Antibody variants against GTP-dependent dephospho-CoA kinase

The target was GTP-dependent dephospho-CoA kinase from Pyrobaculum arsenaticum.

Target sequence: MTCYKLSRRRDLFAFPYPLTVWRDPPRSVEVVRDFVESYDIRHIYTVGDVVTRNFLEYGLAPTSVAVDEKTRRGIKVEGLGLYKRVIRVNNPPGYITEEAWAAVEEAVEGGVLIKVDGEEDMLSLAFIKLAPPRSVVAYGHYLGALVAIPVDWYRDSILRLFNYLEQCQQKA

Starting antibody Fv: VH: EVQLLESGGDLVQPGGSLRLSCAASGTKFWSHAMSWVRQAPGKGLEWVSAISGSGGRTFYADSVKGRFTISRDNSQNTLYLQMNSLRVEDTAVYICAKDAAYFKGYFDYWGQGTLVTVSS VL: DIQMTQSPSSLSASVGDRVTITCRASQGIQSSLAWFQQKPGKAPKSLILAASHLETKVPTQFSGSGSGTDFTLTISSLQPEDFATYYCQQYDDYPYTFGGGTKVEIK

In silico complex, binder last:
């Protein structure tokens, strides 16, 4: 397990990678659902409170999810009781900590809710690295789009972003 | 709480037809795949069929392909199994099972089952 | 199809005994394995998902282990209410398949 922190080229981390859906929910979720059915996707992971709420609300229950507790006050995410395994992690902004890696490693097997103290957005990279074949990792784009990464097609391209992270040591 | 209630099991003759229903409550029905699983008297569990949350994809065990049709009505929160050309070996309790996610294959809730008996 | 070979088919044990049930997949399924308990006349009850993750409210005498092709359900100290039949199930790919079951009888 390796700690990483964001170092440079933040613009590349904000690029709207395929598939990017520029529609409001529920239509954004419907597009992803059509993709999931058309291409035999078996695993759906969401990172972020808004994406997770929309997937649960609009008929595309994720395999596992990651949310942060700070946005819960302003956003109600119903349906989190679906996930019987809850893992709490500390993950500072711009980091993928060792405990975040461990949580995602468990979460890709399914049935997991990761509750992040800090920011969860970097966990999307951990999911993209660790997800099995036939997986989609979905997260929100800062301009309001839904990004849904089918790992069979784009994992290697997205993982090049690790060249712009620095390894760190994170003591538990 | 999630509840699944099967109905429509009956005694039928070989070659006959029967339609099973499963009423779901306590969940966002369209968000989850659903399956039928059967258990012959005194025997183990056998997966029969699955359907995606939208109904757009269906899957069948080889033993029932071409004879059984799974469907769902998301406006009625109801899963169906149309069984045609029934055989004695189709005799079983048919159990409705809810996928824990849209398409995971892990069943977190089960119904009580409905008995189908195929005999002359 | 992924065949699931479960053993033993039955066993008898006393309250307090350690019980081990095994399940072998005909091909690698990573950790996509569930364990179910079924009592006579009742619906199956989920015990374990992802080979080792206990479901909510499952008593702690139950544990699961394994990955790949070889999996184990362990009951560390058999209780009177653990008399049941246990099934493994793979959910790696369609068709989903179950082991043949293990009937646990309490002496």
């Amino acid at each position: 397990m390796t700690c990483y922190k964001l170092s440079r080229r933040r613009d590349l981390f904000a690029f709207p990678y395929p598939l990017t859906v520029w529609r409001d929910p529920p239509r954004s979720v419907e597009v992803v659902r059509d993709f999931v059915e058309s291409y035999d996707i078996r695993h759906i992971y969401t990172v972020g409170d808004v994406v997770t709420r929309n997937f649960l609300e609009y008929g595309l229950a994720p395999t596992s999810v990651a949310v942060d507790e700070k946005t819960r006050r302003g956003i109600k995410v119903e349906g989190l009781g679906l996930y019987k395994r809850v893992i709490r992690v500390n993950n500072p902004p711009g980091y993928i900590t060792e405990e975040a890696w461990a949580a995602v490693e468990e979460a890709v097997e399914g049935g997991v809710l990761i509750k992040v103290d800090g920011e969860e957005d970097m966990l999307s990279l951990a999911f993209i690295k660790l997800a099995p074949p036939r997986s989609v990792v979905a997260y929100g784009h800062y301009l309001g789009a839904l990004v849904a990464i089918p790992v069979d097609w784009y994992r290697d391209s997205i993982l090049r972003l690790f060249n712009y992270l620095e390894q760190c040591q994170q003591k538990a | 709480e999630v509840q699944l209630l099967e109905s429509g099991g009956d005694l039928v003759q070989p070659g006959g037809s029967l339609r099973l229903s499963c009423a779901a409550s306590g969940t966002k029905f369209w968000s989850h795949a659903m399956s039928w699983v059967r258990q012959a008297p005194g025997k183990g569990l056998e997966w029969v069929s699955a359907i995606s949350g939208s109904g757009g994809r269906t899957f069948y065990a080889d033993s029932v392909k071409g004879r059984f049709t799974i469907s769902r009505d998301n406006s009625q929160n109801t899963l169906y199994l149309q069984m045609n050309s029934l055989r004695v070996e189709d005799t079983a309790v048919y159990i409705c099972a809810k996928d824990a996610a849209y398409f995971k294959g892990y069943f977190d809730y089960w119904g009580q089952g409905t008995l189908v008996t195929v005999s002359s | 199809d992924i065949q699931m070979t479960q053993s033993p088919s039955s066993l008898s044990a006393s309250v307090g005994d350690r019980v081990t049930i095994t399940c072998r997949a005909s091909q690698g399924i990573q950790s996509s394995l569930a364990w179910f308990q079924q009592k006579p006349g009742k619906a199956p009850k989920s015990l374990i998902l992802a080979a080792s993750h206990l479901e909510t409210k499952v008593p702690t005498q139950f544990s699961g282990s394994g990955s790949g092709t070889d999996f184990t359900l362990t009951i560390s100290s058999l209780q009177p209410e653990d008399f049941a039949t246990y099934y493994c199930q793979q959910y790696d790919d369609y068709p989903y398949t179950f082991g043949g079951g293990t009937k646990v009888e309490i002496k």

All structures and binding outcomes here were computed predictions, not measurements.

The first trial was H:His32Ile (H: and L: mark the antibody's heavy and light chains, each numbered sequentially; target residues have no prefix). The histidine had rested against Ala61 and Leu82. The swap was expected to hurt, so the starting design remained the baseline. Isoleucine found no stable contact, the antibody shifted, and the salt bridge from H:Lys28 to Glu57 was lost. A branched side chain probably could not stand in for the flat ring.

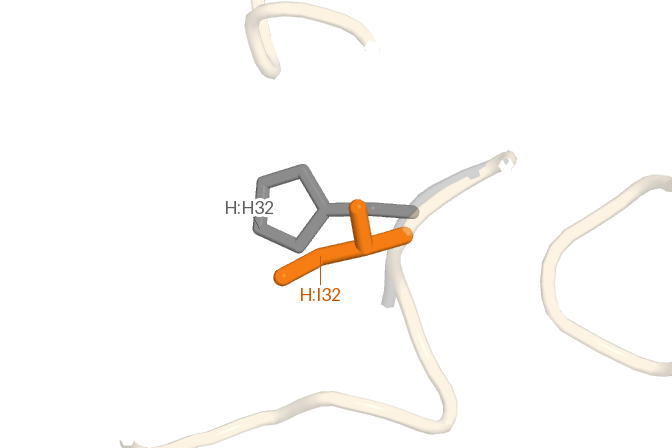
H:His32Ile with the old binder overlaid on the new pose, the old side chain gray and the new one orange; target residues, blue in close-ups, were too distant to draw here. Only one of the repeated predictions is pictured each time, with dashes for its possible hydrogen bonds; the text counts only contacts that most of the models share.

H:His32Met replaced the same ring beside Ala61 and Leu82. This was expected to hurt badly and was dropped. The antibody could no longer be placed reliably on the target, suggesting that a flexible hydrophobic chain was no substitute for the ring either.

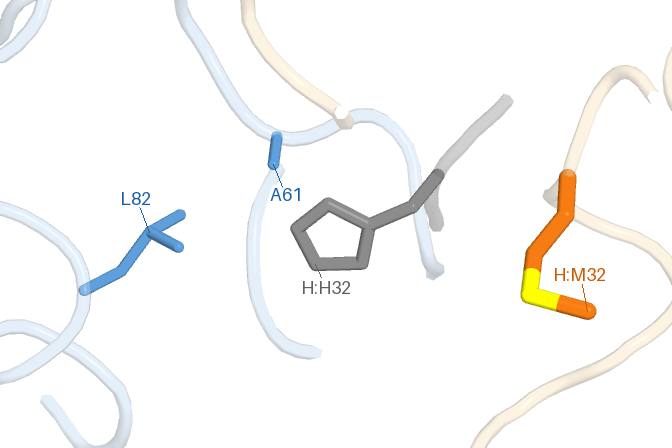
H:His32Met with target residues Ala61 and Leu82.

Next, H:Phe103Gln changed a residue that only grazed Ile41 and Arg42. Glutamine was expected to hurt, and phenylalanine stayed. No dependable binding pose emerged. The ring's sparse contacts did not explain this, though it may have supported the shape of its loop.

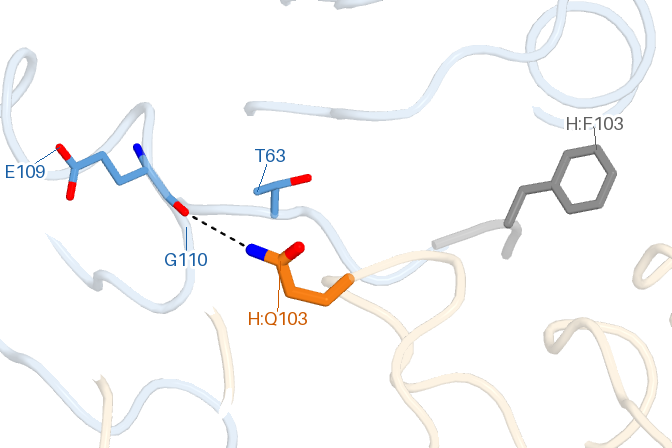
H:Phe103Gln, with the old binder overlaid on the new pose, beside target residues Thr63, Glu109 and Gly110.

H:His32Tyr returned to the histidine lying against Ala61 and Leu82. It was expected to help greatly and became the baseline. Tyrosine touched the same two residues, so its larger ring plausibly covered this nonpolar patch better. Together with the isoleucine and methionine results, this pointed to a preference for aromatic shape over hydrophobicity alone.

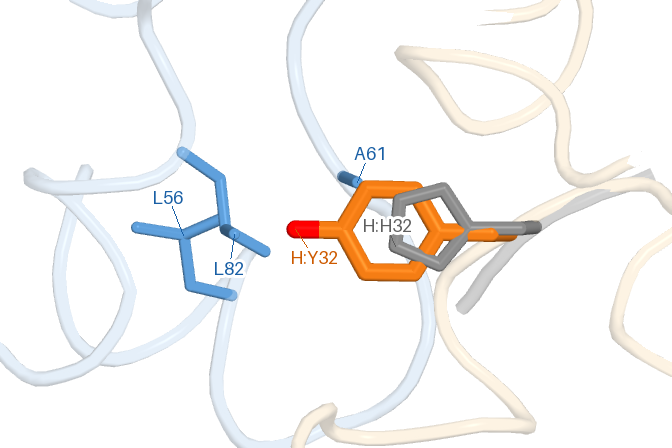
H:His32Tyr with target residues Leu56, Ala61 and Leu82.

In the light chain, L:Tyr91Glu replaced a tyrosine in marginal contact with Arg42 and Glu109. The swap was expected to hurt severely and was not kept. The modelled pose became uncertain. Possibly the new carboxylate was repelled by Glu109, or the ring had been bracing the antibody's own loops.

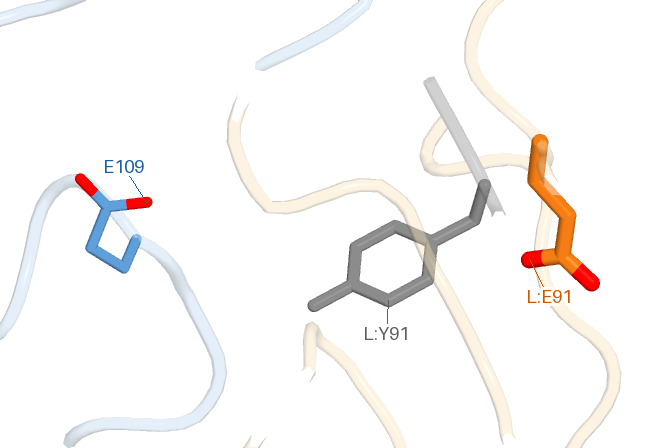
L:Tyr91Glu with target residue Glu109.

H:Lys104Asp reversed the charge of a residue that hydrogen-bonded to His43 and leaned on Thr63. It was expected to make little difference, so the baseline kept lysine. Aspartate traded those contacts for a backbone hydrogen bond with Arg42, and neighbouring H:Phe103 gained one too. The positive charge was apparently not essential here.

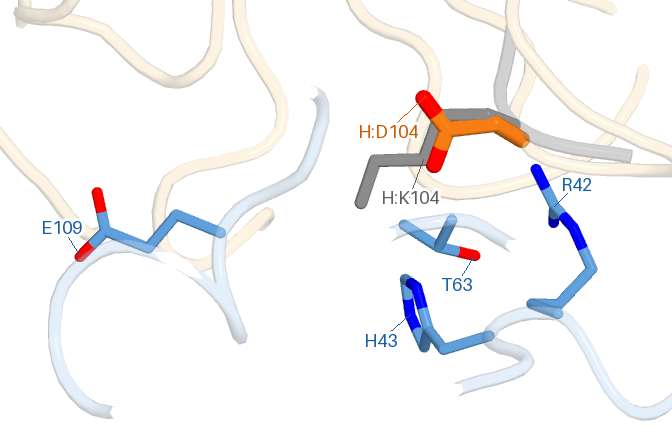
H:Lys104Asp with target residues Arg42, His43, Thr63 and Glu109.

H:Lys104Tyr put a ring in place of that lysine beside His43 and Thr63. Expected to help by a large margin, it joined H:Tyr32 in the baseline. Tyrosine lay against Thr63, Glu109 and Gly110 and hydrogen-bonded to the Glu109 backbone. H:Phe103 again bonded to Arg42, but that had brought no net gain with aspartate. The ring's broader packing was the likelier cause, seemingly outweighing contacts lost by H:Tyr109 and L:His53.

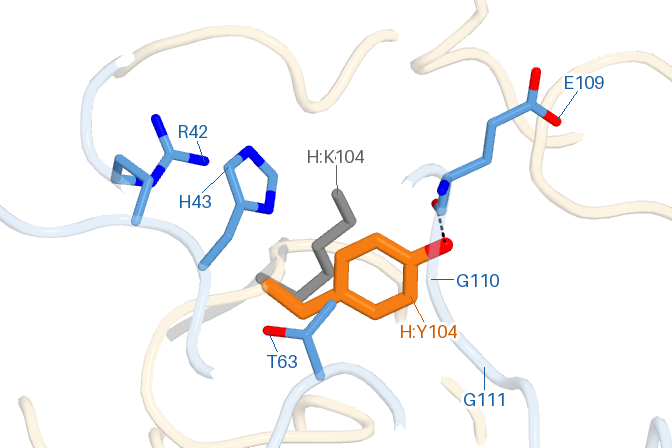
H:Lys104Tyr with target residues including His43, Thr63, Glu109 and Gly110.

H:Thr27Leu altered a residue that just brushed Leu82. The swap was expected neither to help nor to hurt, and threonine was retained. Leucine made equally faint contact. There were gains elsewhere, including H:Tyr109 against Lys84, but they added up to no clear advantage.

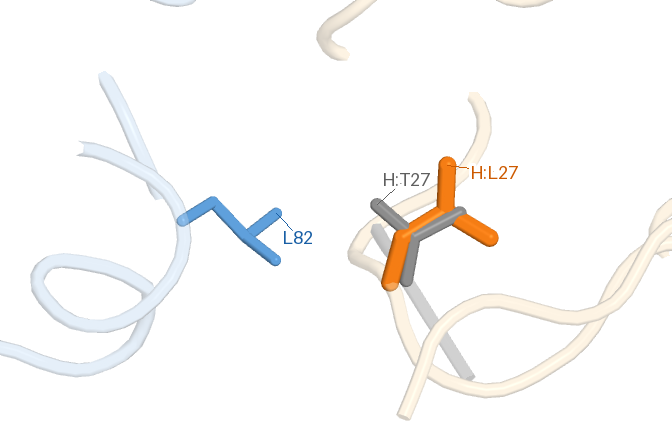
H:Thr27Leu with target residue Leu82.

H:Tyr102Ile replaced a tyrosine that touched Arg33, Glu37, Gly59 and Leu60, hydrogen-bonded to Glu37, and paired backbone to backbone with Ala61. This one was expected to hurt a great deal and was discarded. Isoleucine kept the backbone bond and sat against Ile44, Leu60 and Ala61, but lost the helix residues Arg33 and Glu37. The site probably needed tyrosine's length and hydroxyl to span the target's loop and helix.

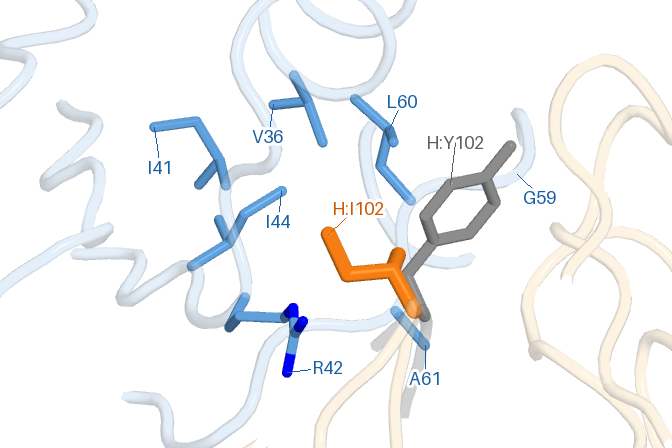
H:Tyr102Ile with target residues including Val36, Ile44, Leu60 and Ala61.

With H:Thr27Trp, a much larger side chain replaced the threonine at the edge of Leu82. No real change was expected, and the baseline stood. Tryptophan still scarcely reached Leu82. Elsewhere, L:His53 gained contacts with Glu106 and Glu109, while H:Phe103 and L:Tyr96 lost hydrogen bonds to Arg42, changes that may have cancelled out.

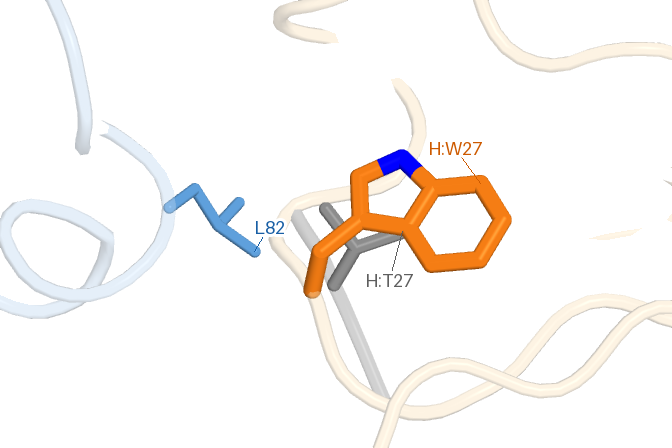
H:Thr27Trp with target residue Leu82.

H:Thr27Phe exchanged the same threonine near Leu82 for a single ring. It was expected to help slightly and was carried forward. Phenylalanine also only skimmed Leu82, while H:Tyr109 regained its contact with Lys84. That contact had also returned with leucine, without benefit, so the contacts left this small gain unexplained.

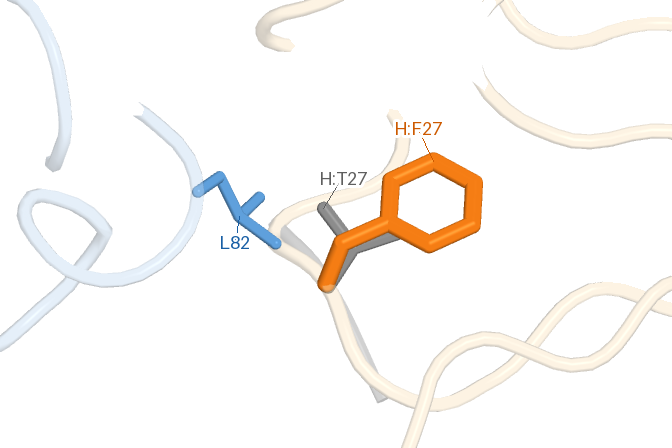
H:Thr27Phe with target residue Leu82.

L:Tyr94Trp enlarged a ring that rested on Arg42. The expected effect was neutral, so tyrosine stayed. Tryptophan lay on the same arginine, suggesting that either aromatic face could serve. H:Arg57 gained a salt bridge to Asp40, while H:Trp30 lost its packing against Tyr58 and Gly59.

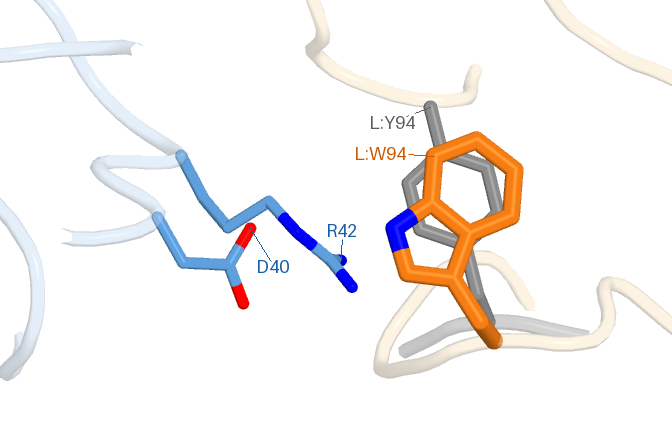
L:Tyr94Trp with target residues Asp40 and Arg42.

H:Ser31Met changed a serine that nestled against Gly59 and Ala61, hydrogen-bonded to the backbones of Leu56 and Gly59, and paired its own backbone with Ala61. Methionine was expected to hurt substantially and was rejected. It touched Leu56, Gly59 and Ala61 and kept the backbone pairing, but the other hydrogen bonds disappeared, as did the salt bridge from H:Lys28 to Glu57. This snug site likely suited a small hydroxyl group that could satisfy the target's exposed backbone.

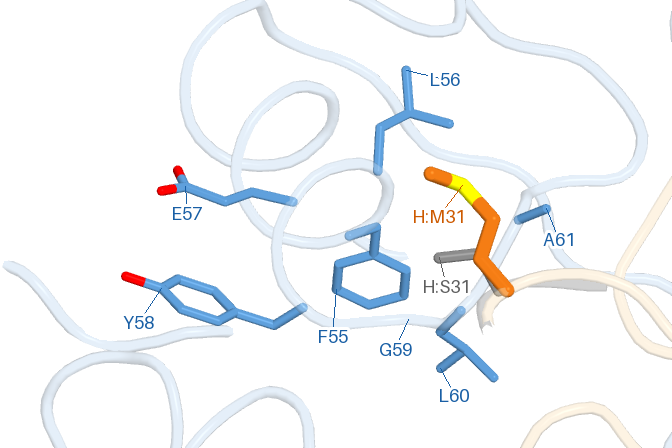
H:Ser31Met with the target stretch from Phe55 to Ala61.

H:Trp30Lys replaced a tryptophan that lay against Tyr58 and Gly59 and hydrogen-bonded to the Glu57 backbone. Binding was expected to stay about the same, and the swap was not adopted. Lysine lost the hydrogen bond but kept both packing partners, perhaps because its long aliphatic stem supplied enough surface.

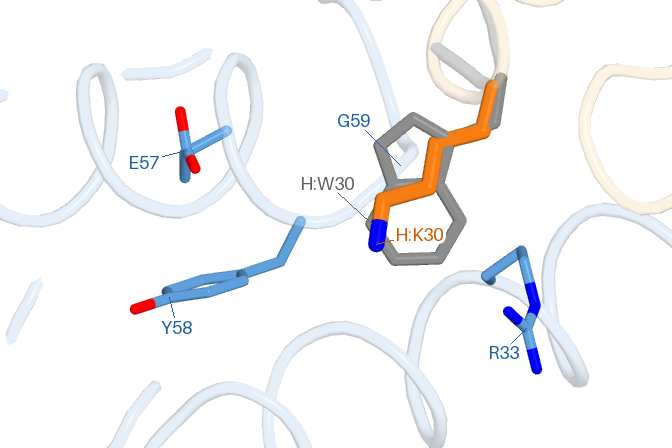
H:Trp30Lys with target residues Arg33, Glu57, Tyr58 and Gly59.

The best design overall was H:Thr27Phe/H:His32Tyr/H:Lys104Tyr, a combination expected to help greatly relative to the start.

Final sequence: VH: EVQLLESGGDLVQPGGSLRLSCAASGFKFWSYAMSWVRQAPGKGLEWVSAISGSGGRTFYADSVKGRFTISRDNSQNTLYLQMNSLRVEDTAVYICAKDAAYFYGYFDYWGQGTLVTVSS VL: DIQMTQSPSSLSASVGDRVTITCRASQGIQSSLAWFQQKPGKAPKSLILAASHLETKVPTQFSGSGSGTDFTLTISSLQPEDFATYYCQQYDDYPYTFGGGTKVEIK

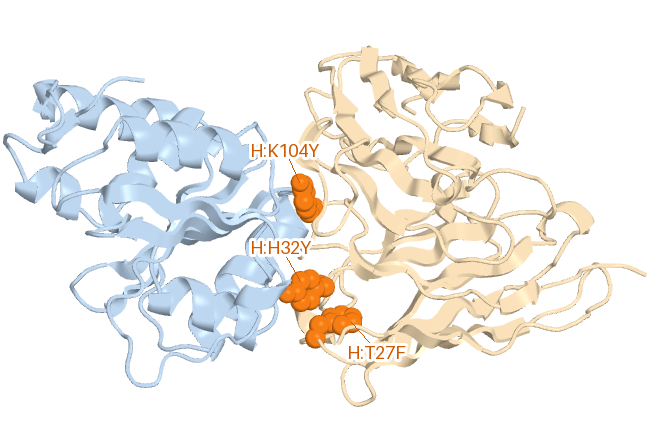
The whole final complex, with the target pale blue, the binder pale orange and the side chains that differ from the start as orange spheres.

Against this target, the predictions favored tyrosine at three heavy-chain positions: H:Tyr32 over Ala61 and Leu82, H:Tyr102 reaching from Leu60 to Glu37, and H:Tyr104 across Thr63, Glu109 and Gly110. They also favored a small hydrogen-bonding side chain, H:Ser31, against the backbone of Leu56 and Gly59. Polar contacts surrounded this core, though no swap tested them directly: H:Lys28 with Glu57, H:Ser52 and H:Ser54 with Glu37, and L:Asp93 with Arg42 and Arg134.

There was more freedom at H:27, where phenylalanine had only a slight edge, at H:30, which accepted lysine, and at L:94, which accepted tryptophan. The predictions argued against aliphatic replacements at H:32 or H:102, a bulky nonpolar residue at H:31, and polar replacements for H:Phe103 or L:Tyr91, whose rings seemed to matter even when they hardly met the target.